# Molecular recognition of a thioesterase domain by a nanobody

The target is a thioesterase domain-containing protein from Hyphomicrobiales, possibly represented here by a single domain. The binder is a nanobody, numbered sequentially along its chain rather than by an antibody scheme.

Target sequence: MAERSMNEVTRTVEMNVPFRDVDMNGQVFLGSYISYAESVLATFWSSRPQLEDEPLYIASKLTCILHRPLHYDERVVFTASVDKIGVRSVGFIIAADIGDERSAEVEIILQARSREDRSPVPLPEDTRDWLYGFVD

Starting nanobody: QVQLQESGGGLVQPGGSLRLSCAASGSGLEIDIMGWYRQVPGKERELVATISSNGLKSFADSARGRFTISRGNAKNTVYLQMNNLKPEDTAVYYCWSRLNDPRRTTTWGQGTQVTVSS

This is the structural model for those sequences.
């Protein structure tokens, strides 16, 4: 087993769907899935210090696949995994599960950019190595 | 710019409970994630629990089911309720935060000692 137990804690988040996030039909607003996915990624990165030479990561693509809606007060578990690692980009899949049932998947592709001039830059080698630990 | 103040640590018997608090201060705060790490001497800091601004929570396996985390967004305060404490929970507990800014600034508290022993 890989020595990733602390990072695995930051890959997985949970909540009970709050009343504020649901529409008049009791279903989670579409925009909320994006907010959840961003928070899952923020939690995922929290285990890695962001050094001064780390590039900026800017989202270039977001895809949301809904299999069934999330409803008020359901306990949902979100899991982040790395889908693809490019030279200058990384793709994440955030899966939303209720028990054993997959409710949604959100794909986010991040592009690495220079902090100085926002030009495309390669992923740092250390960051690439770290990300490979989370590829399925 | 962001300062974290922890409280609530102390000595407790096995099976007991403690509630840790961490208050964040500083001007113009937009805090993305707050949480707790702990460190046993000679080991790396390990994540205990986190909470995002929209309420998504994570827990270490050792904490799941025994600890709860909550956040008072109006006061930028995070609470860790630790129940059914075991000697293995003895550590220095550090509050931690990450700002919602372009640099994703991370801030650590000073740490508070939690000791679980008979």

The target site combines helical residues, including V9, T10 and a face running from S35 to S46, with strand residues T12 to M15 and F78 and nearby loops. Every structure and outcome here comes from computation, and none from experiment. Each round mutates the reference, the best nanobody so far, and is judged against it.

Round 1. D32F+S52L replaces a CDR1 aspartate that grazes target A42 and a CDR2 serine that grazes target S39. The pair is predicted to be severely damaging. No reliable binding geometry emerges, perhaps because larger nonpolar groups do not fit against the helix here.

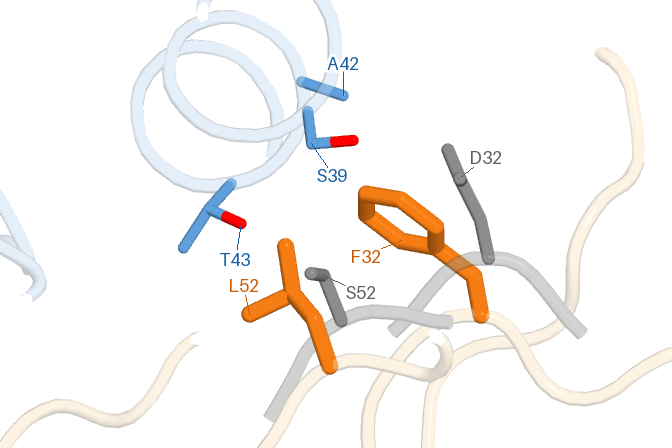
D32F+S52L beside target S39, A42 and T43, with old side chains gray, new ones orange and target residues blue. These views use one predicted model apiece and draw its polar contacts as dashes; the description keeps to bonds found in a majority of the models.

Round 2. T50S+L56W+W96Q alters a threonine skimming target T43, a CDR2 leucine nestled against target V13, M15, Y36 and F78, and a CDR3 tryptophan resting on target S46. This is expected to hurt badly. The variant cannot be placed with confidence; tryptophan may overfill the leucine's hydrophobic niche, though the other mutations could also matter.

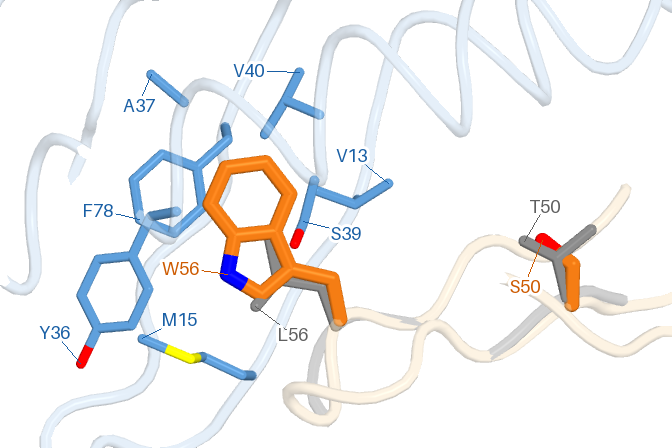
L56W and T50S, overlaid on the reference pose, near target V13, M15, Y36 and F78.

Round 3. T50E+L56Y+K57Q revisits the same threonine and leucine, along with a lysine whose backbone hydrogen-bonds to that of target E14. The result is computed to be highly unfavorable, and the pose is uncertain. Introducing a charge and a bulky phenol into the interface may be costly.

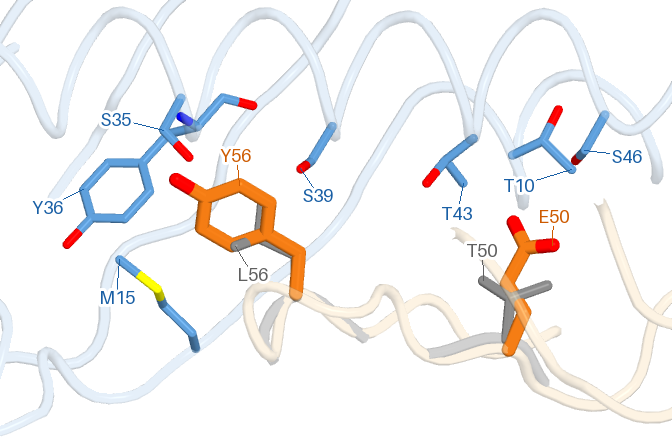
L56Y and T50E, overlaid on the reference pose, near target M15, Y36, S39 and T43.

Round 4. L56I+F59L changes the leucine in the niche and a phenylalanine lightly touching target V9 and E14. A large reduction in affinity is expected, with no dependable complex. Isoleucine matches leucine in size but branches nearer the backbone, so shape may matter, although F59L could share the blame.

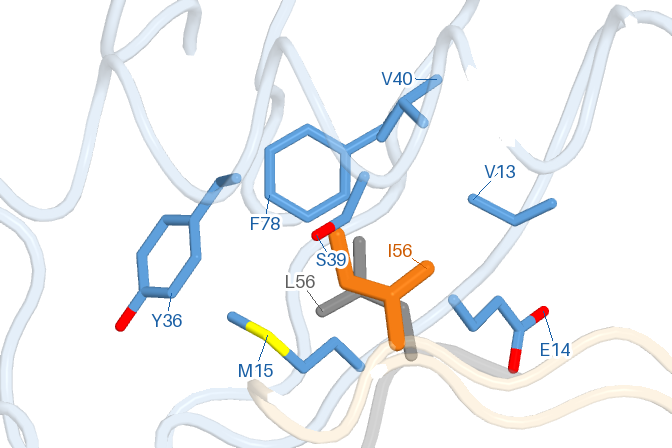
L56I among target V13, M15, Y36 and F78.

Round 5. D32W+S52P returns to the residues bordering target A42 and S39. Predictions make this very damaging and leave the orientation unresolved. Tryptophan may crowd the helix, or proline may distort CDR2.

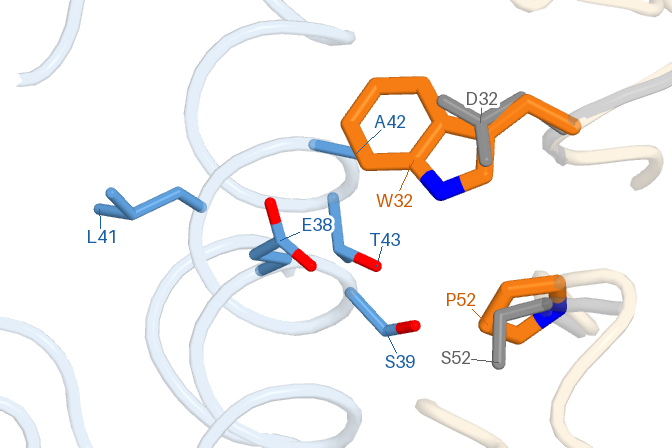
D32W+S52P, overlaid on the reference pose, near target S39, A42 and T43.

Round 6. L56F+S58A mutates the leucine again, together with a serine lying against target V9. The combination is computed to be strongly unfavorable. With no credible pose to inspect, one can only suspect that a flat ring suits the niche poorly.

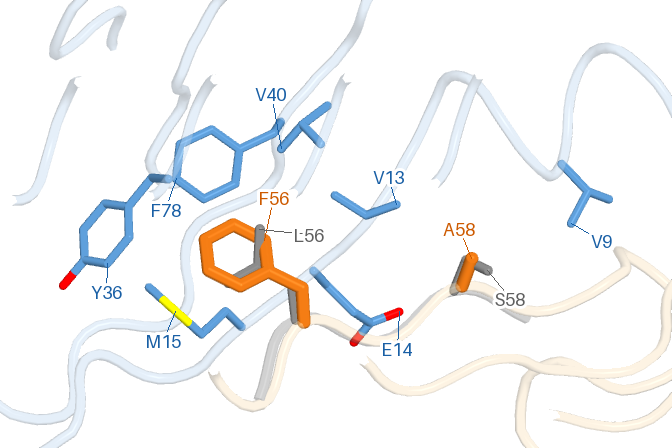
L56F+S58A near target V9, V13, M15 and F78.

Round 7. T50Y+L56V+R98F replaces the threonine beside target T43, the same leucine, and a CDR3 arginine hydrogen-bonded to the backbone of target A42. Affinity is expected to fall sharply, and again no trustworthy arrangement appears. Valine may underfill the niche, or tyrosine may crowd the helix.

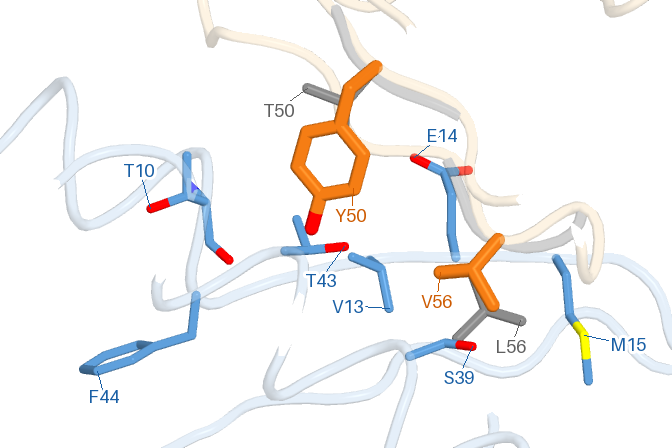
L56V and T50Y, overlaid on the reference pose, near target V13, M15 and T43.

Round 8. G55H+S58Y enlarges a glycine that brushes target E14 and M15 and the serine on target V9. The changes are expected to hurt. The histidine hydrogen-bonds to target R20, while the tyrosine bonds to the target V9 backbone and leans on T10 and T43. Binder L47 loses target V9, but the contacts do not clearly explain the decline.

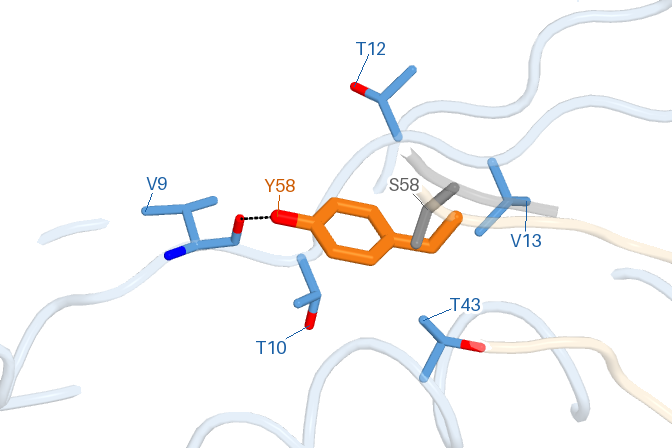
S58Y beside target V9, T10 and T43.

Round 9. K57L+R98F exchanges the lysine paired with the target E14 backbone and the arginine bonded to target A42. This is predicted to be advantageous and becomes the reference. Leucine preserves the backbone pairing, and phenylalanine lies across target A42, W45 and S46. Binder N100 and R104 also settle against target A42 and W45, respectively. This helical face probably suits nonpolar packing, although round 7 shows that R98F is no guarantee.

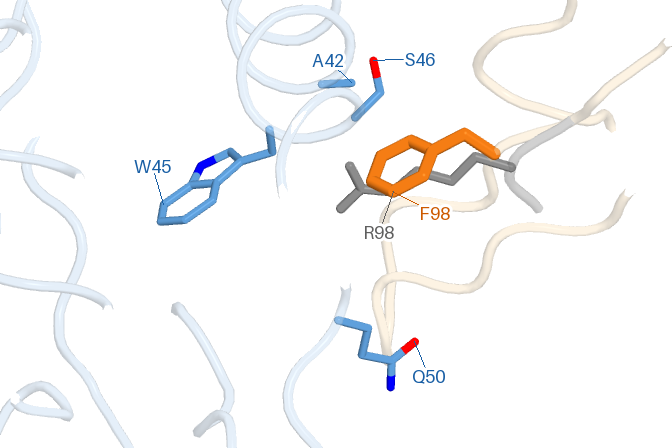
R98F beside target A42, W45 and S46.

Round 10. I33D+N54R+G55P affects an isoleucine resting on target A42 and T43, an asparagine hydrogen-bonded to target S35 and S39, and the adjacent glycine. The set is computed to be very unfavorable, and the nanobody shifts. Aspartate bonds to target S39, while arginine forms a salt bridge with target D21 but approaches the like-charged R20. Lost hydrophobic packing, repulsion and a proline-stiffened turn could all contribute.

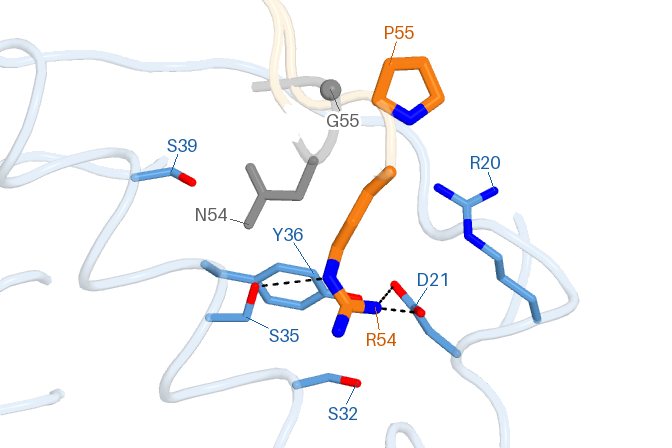
N54R and G55P near target R20, D21, S35 and Y36.

Round 11. E30S+R103Y replaces a CDR1 glutamate with no lasting target contact and a CDR3 arginine at the fringe of target Q50 and R115. Both are predicted to be tolerated together, without gain, so the reference stands. The tyrosine makes a backbone hydrogen bond with target Q50, but binder R104 loses its salt bridge to target E54; such exchanges may cancel.

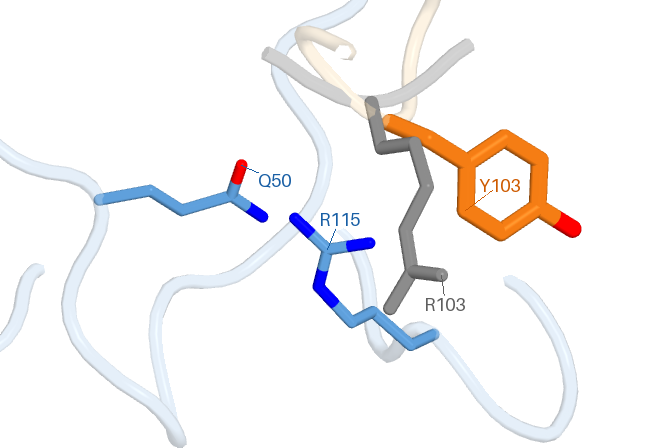
R103Y near target Q50 and R115.

Round 12. S58Q+T106H changes a serine now bonded to the backbone of target V9 and T12, and a CDR3 threonine with no steady partner. The pair is expected to enhance affinity and is carried forward. Glutamine hydrogen-bonds to the backbone of target V9 and T10, while histidine meets target S46 and Q50 and bonds to the R48 backbone. Longer polar side chains plausibly reach these main-chain groups better, though their separate contributions are unknown.

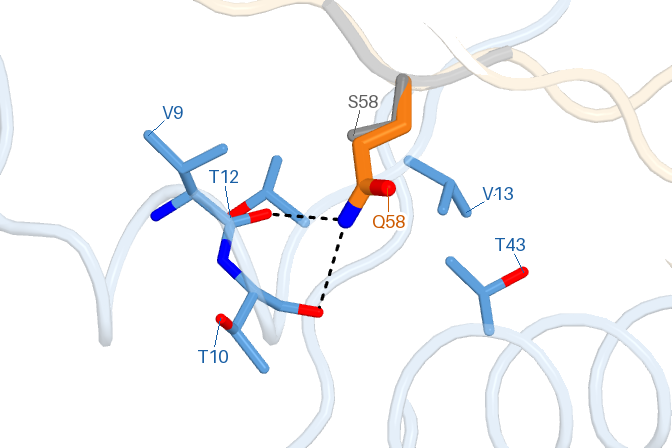
S58Q near target V9, T10 and T12.

Round 13. E30S+N54L alters the unengaged glutamate and the asparagine bonded to target R20, S35 and S39. The computed effect is neutral, and neither mutation is kept. Leucine packs against target S35, Y36 and S39, while binder S52 takes up a hydrogen bond to target S39, apparently compensating for the lost amide.

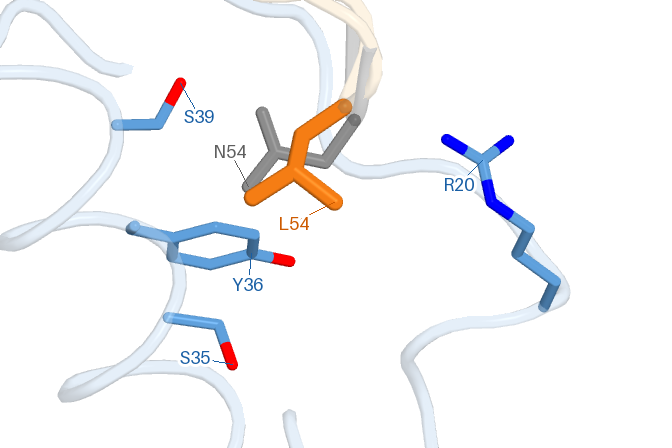
N54L beside target R20, S35, Y36 and S39.

Round 14. N54L+P102E+R103M combines that asparagine mutation with changes to a proline whose backbone bonds to target R115 and an arginine close to the same positive residue. The trio is computed to be favorable, giving a new reference. Leucine packs as before. Glutamate keeps the backbone bond, touches the target's L56 and forms a salt bridge with target R118, while methionine removes the repulsion. Since N54L brings no gain in round 13, better charge matching in CDR3 is the likelier cause.

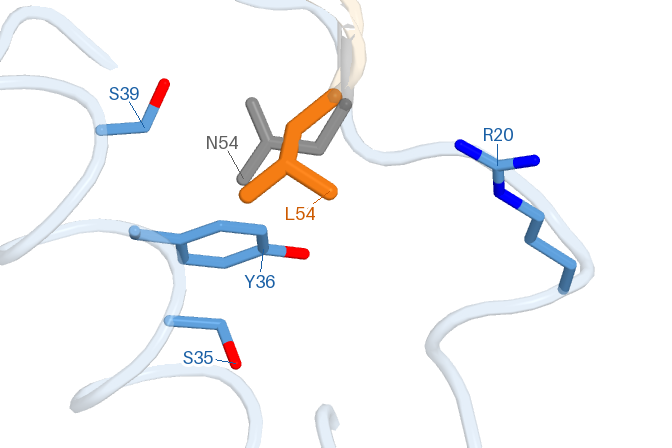
N54L near target R20, S35, Y36 and S39.

Round 15. L56I+F98L+H106L mutates the leucine in the niche, now also touching target S39 and V40, the phenylalanine on target S46, and the histidine bonded to target R48. These changes are expected to reduce affinity. Isoleucine retains target V13, M15 and F78 but misses S39 and V40. Binder L98 only skims the helix and L106 disengages, suggesting a looser fit throughout.

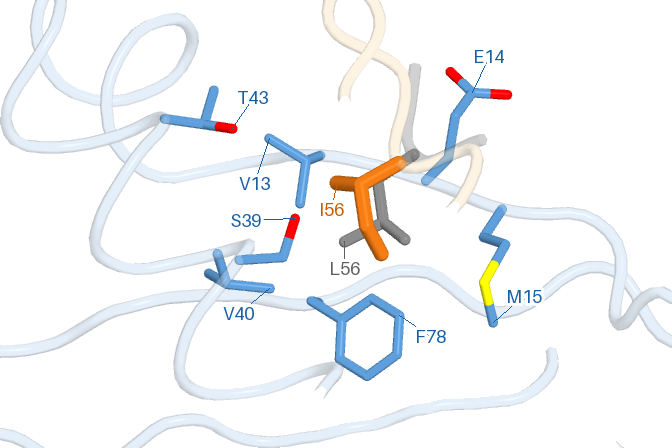
L56I among target V13, M15, S39, V40 and F78.

Round 16. Q58S+R104Y reverts the glutamine bonded to target V9 and T10 and replaces the arginine lying on target W45. The prediction is that this is highly damaging. Serine bonds to the target T12 backbone instead, and tyrosine leaves W45 for glancing contacts around target Q50 and Y57. Earlier references manage with serine, so losing the arginine's packing may matter too.

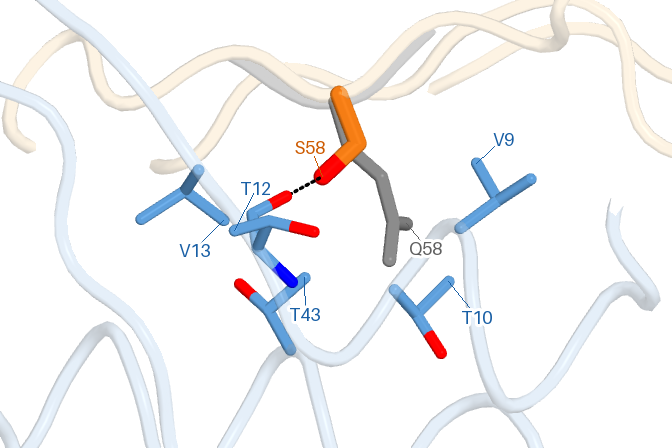
Q58S near target V9, T10 and T12.

Round 17. F59M+N100F replaces a phenylalanine whose backbone now bonds to target R4 and an asparagine resting on target A42. The pair is expected to hurt. The backbone bond survives and the new ring spreads over target L41, A42 and W45, but binder L56 loses target V40. The contacts offer no clear explanation.

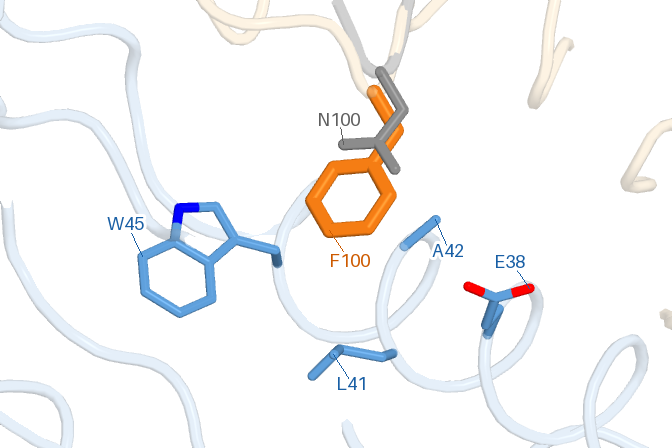
N100F near target L41, A42 and W45.

The best design overall is that of round 14, carrying N54L+K57L+S58Q+R98F+P102E+R103M+T106H. It is predicted to bind far better than the starting nanobody, with a confidently modelled interface.

Final nanobody: QVQLQESGGGLVQPGGSLRLSCAASGSGLEIDIMGWYRQVPGKERELVATISSLGLLQFADSARGRFTISRGNAKNTVYLQMNNLKPEDTAVYYCWSFLNDEMRTHTWGQGTQVTVSS

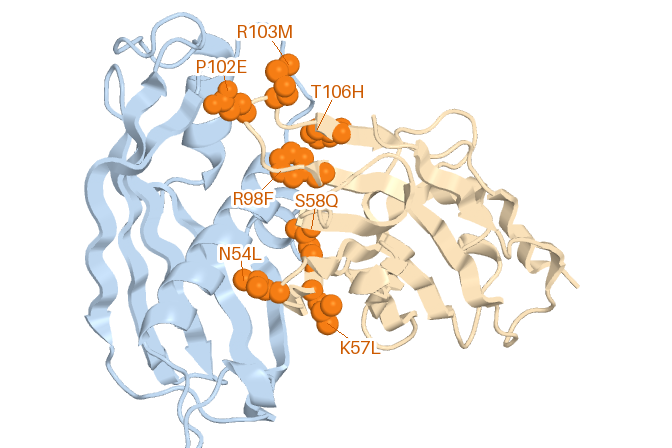
The final complex, with the target pale blue, the nanobody pale orange and side chains differing from the start as orange spheres.

The predictions favor a binder that fills the niche at target V13, M15, V40 and F78 with leucine 56 and pairs the backbone of residue 57 with target E14. Along the helix spanning target A42 to S46, they favor packing by binder I33, W96, F98 and the long side chain of R104. Binder position 54 accepts asparagine or leucine.

At the edges, the favored choices are glutamine 58 and histidine 106, which reach the target backbone, and an acidic 102 with an uncharged 103 facing target R115 and R118. Framework residues D61 and R64 add salt bridges to target R4 and E14, respectively.

The predictions argue against replacing binder L56 or G55, adding bulk at 32, 52 or 100, and placing charge at 33 or 50. Because mutations always come in groups, these preferences are inferences about each position, and additional contacts alone do not ensure a better predicted fit.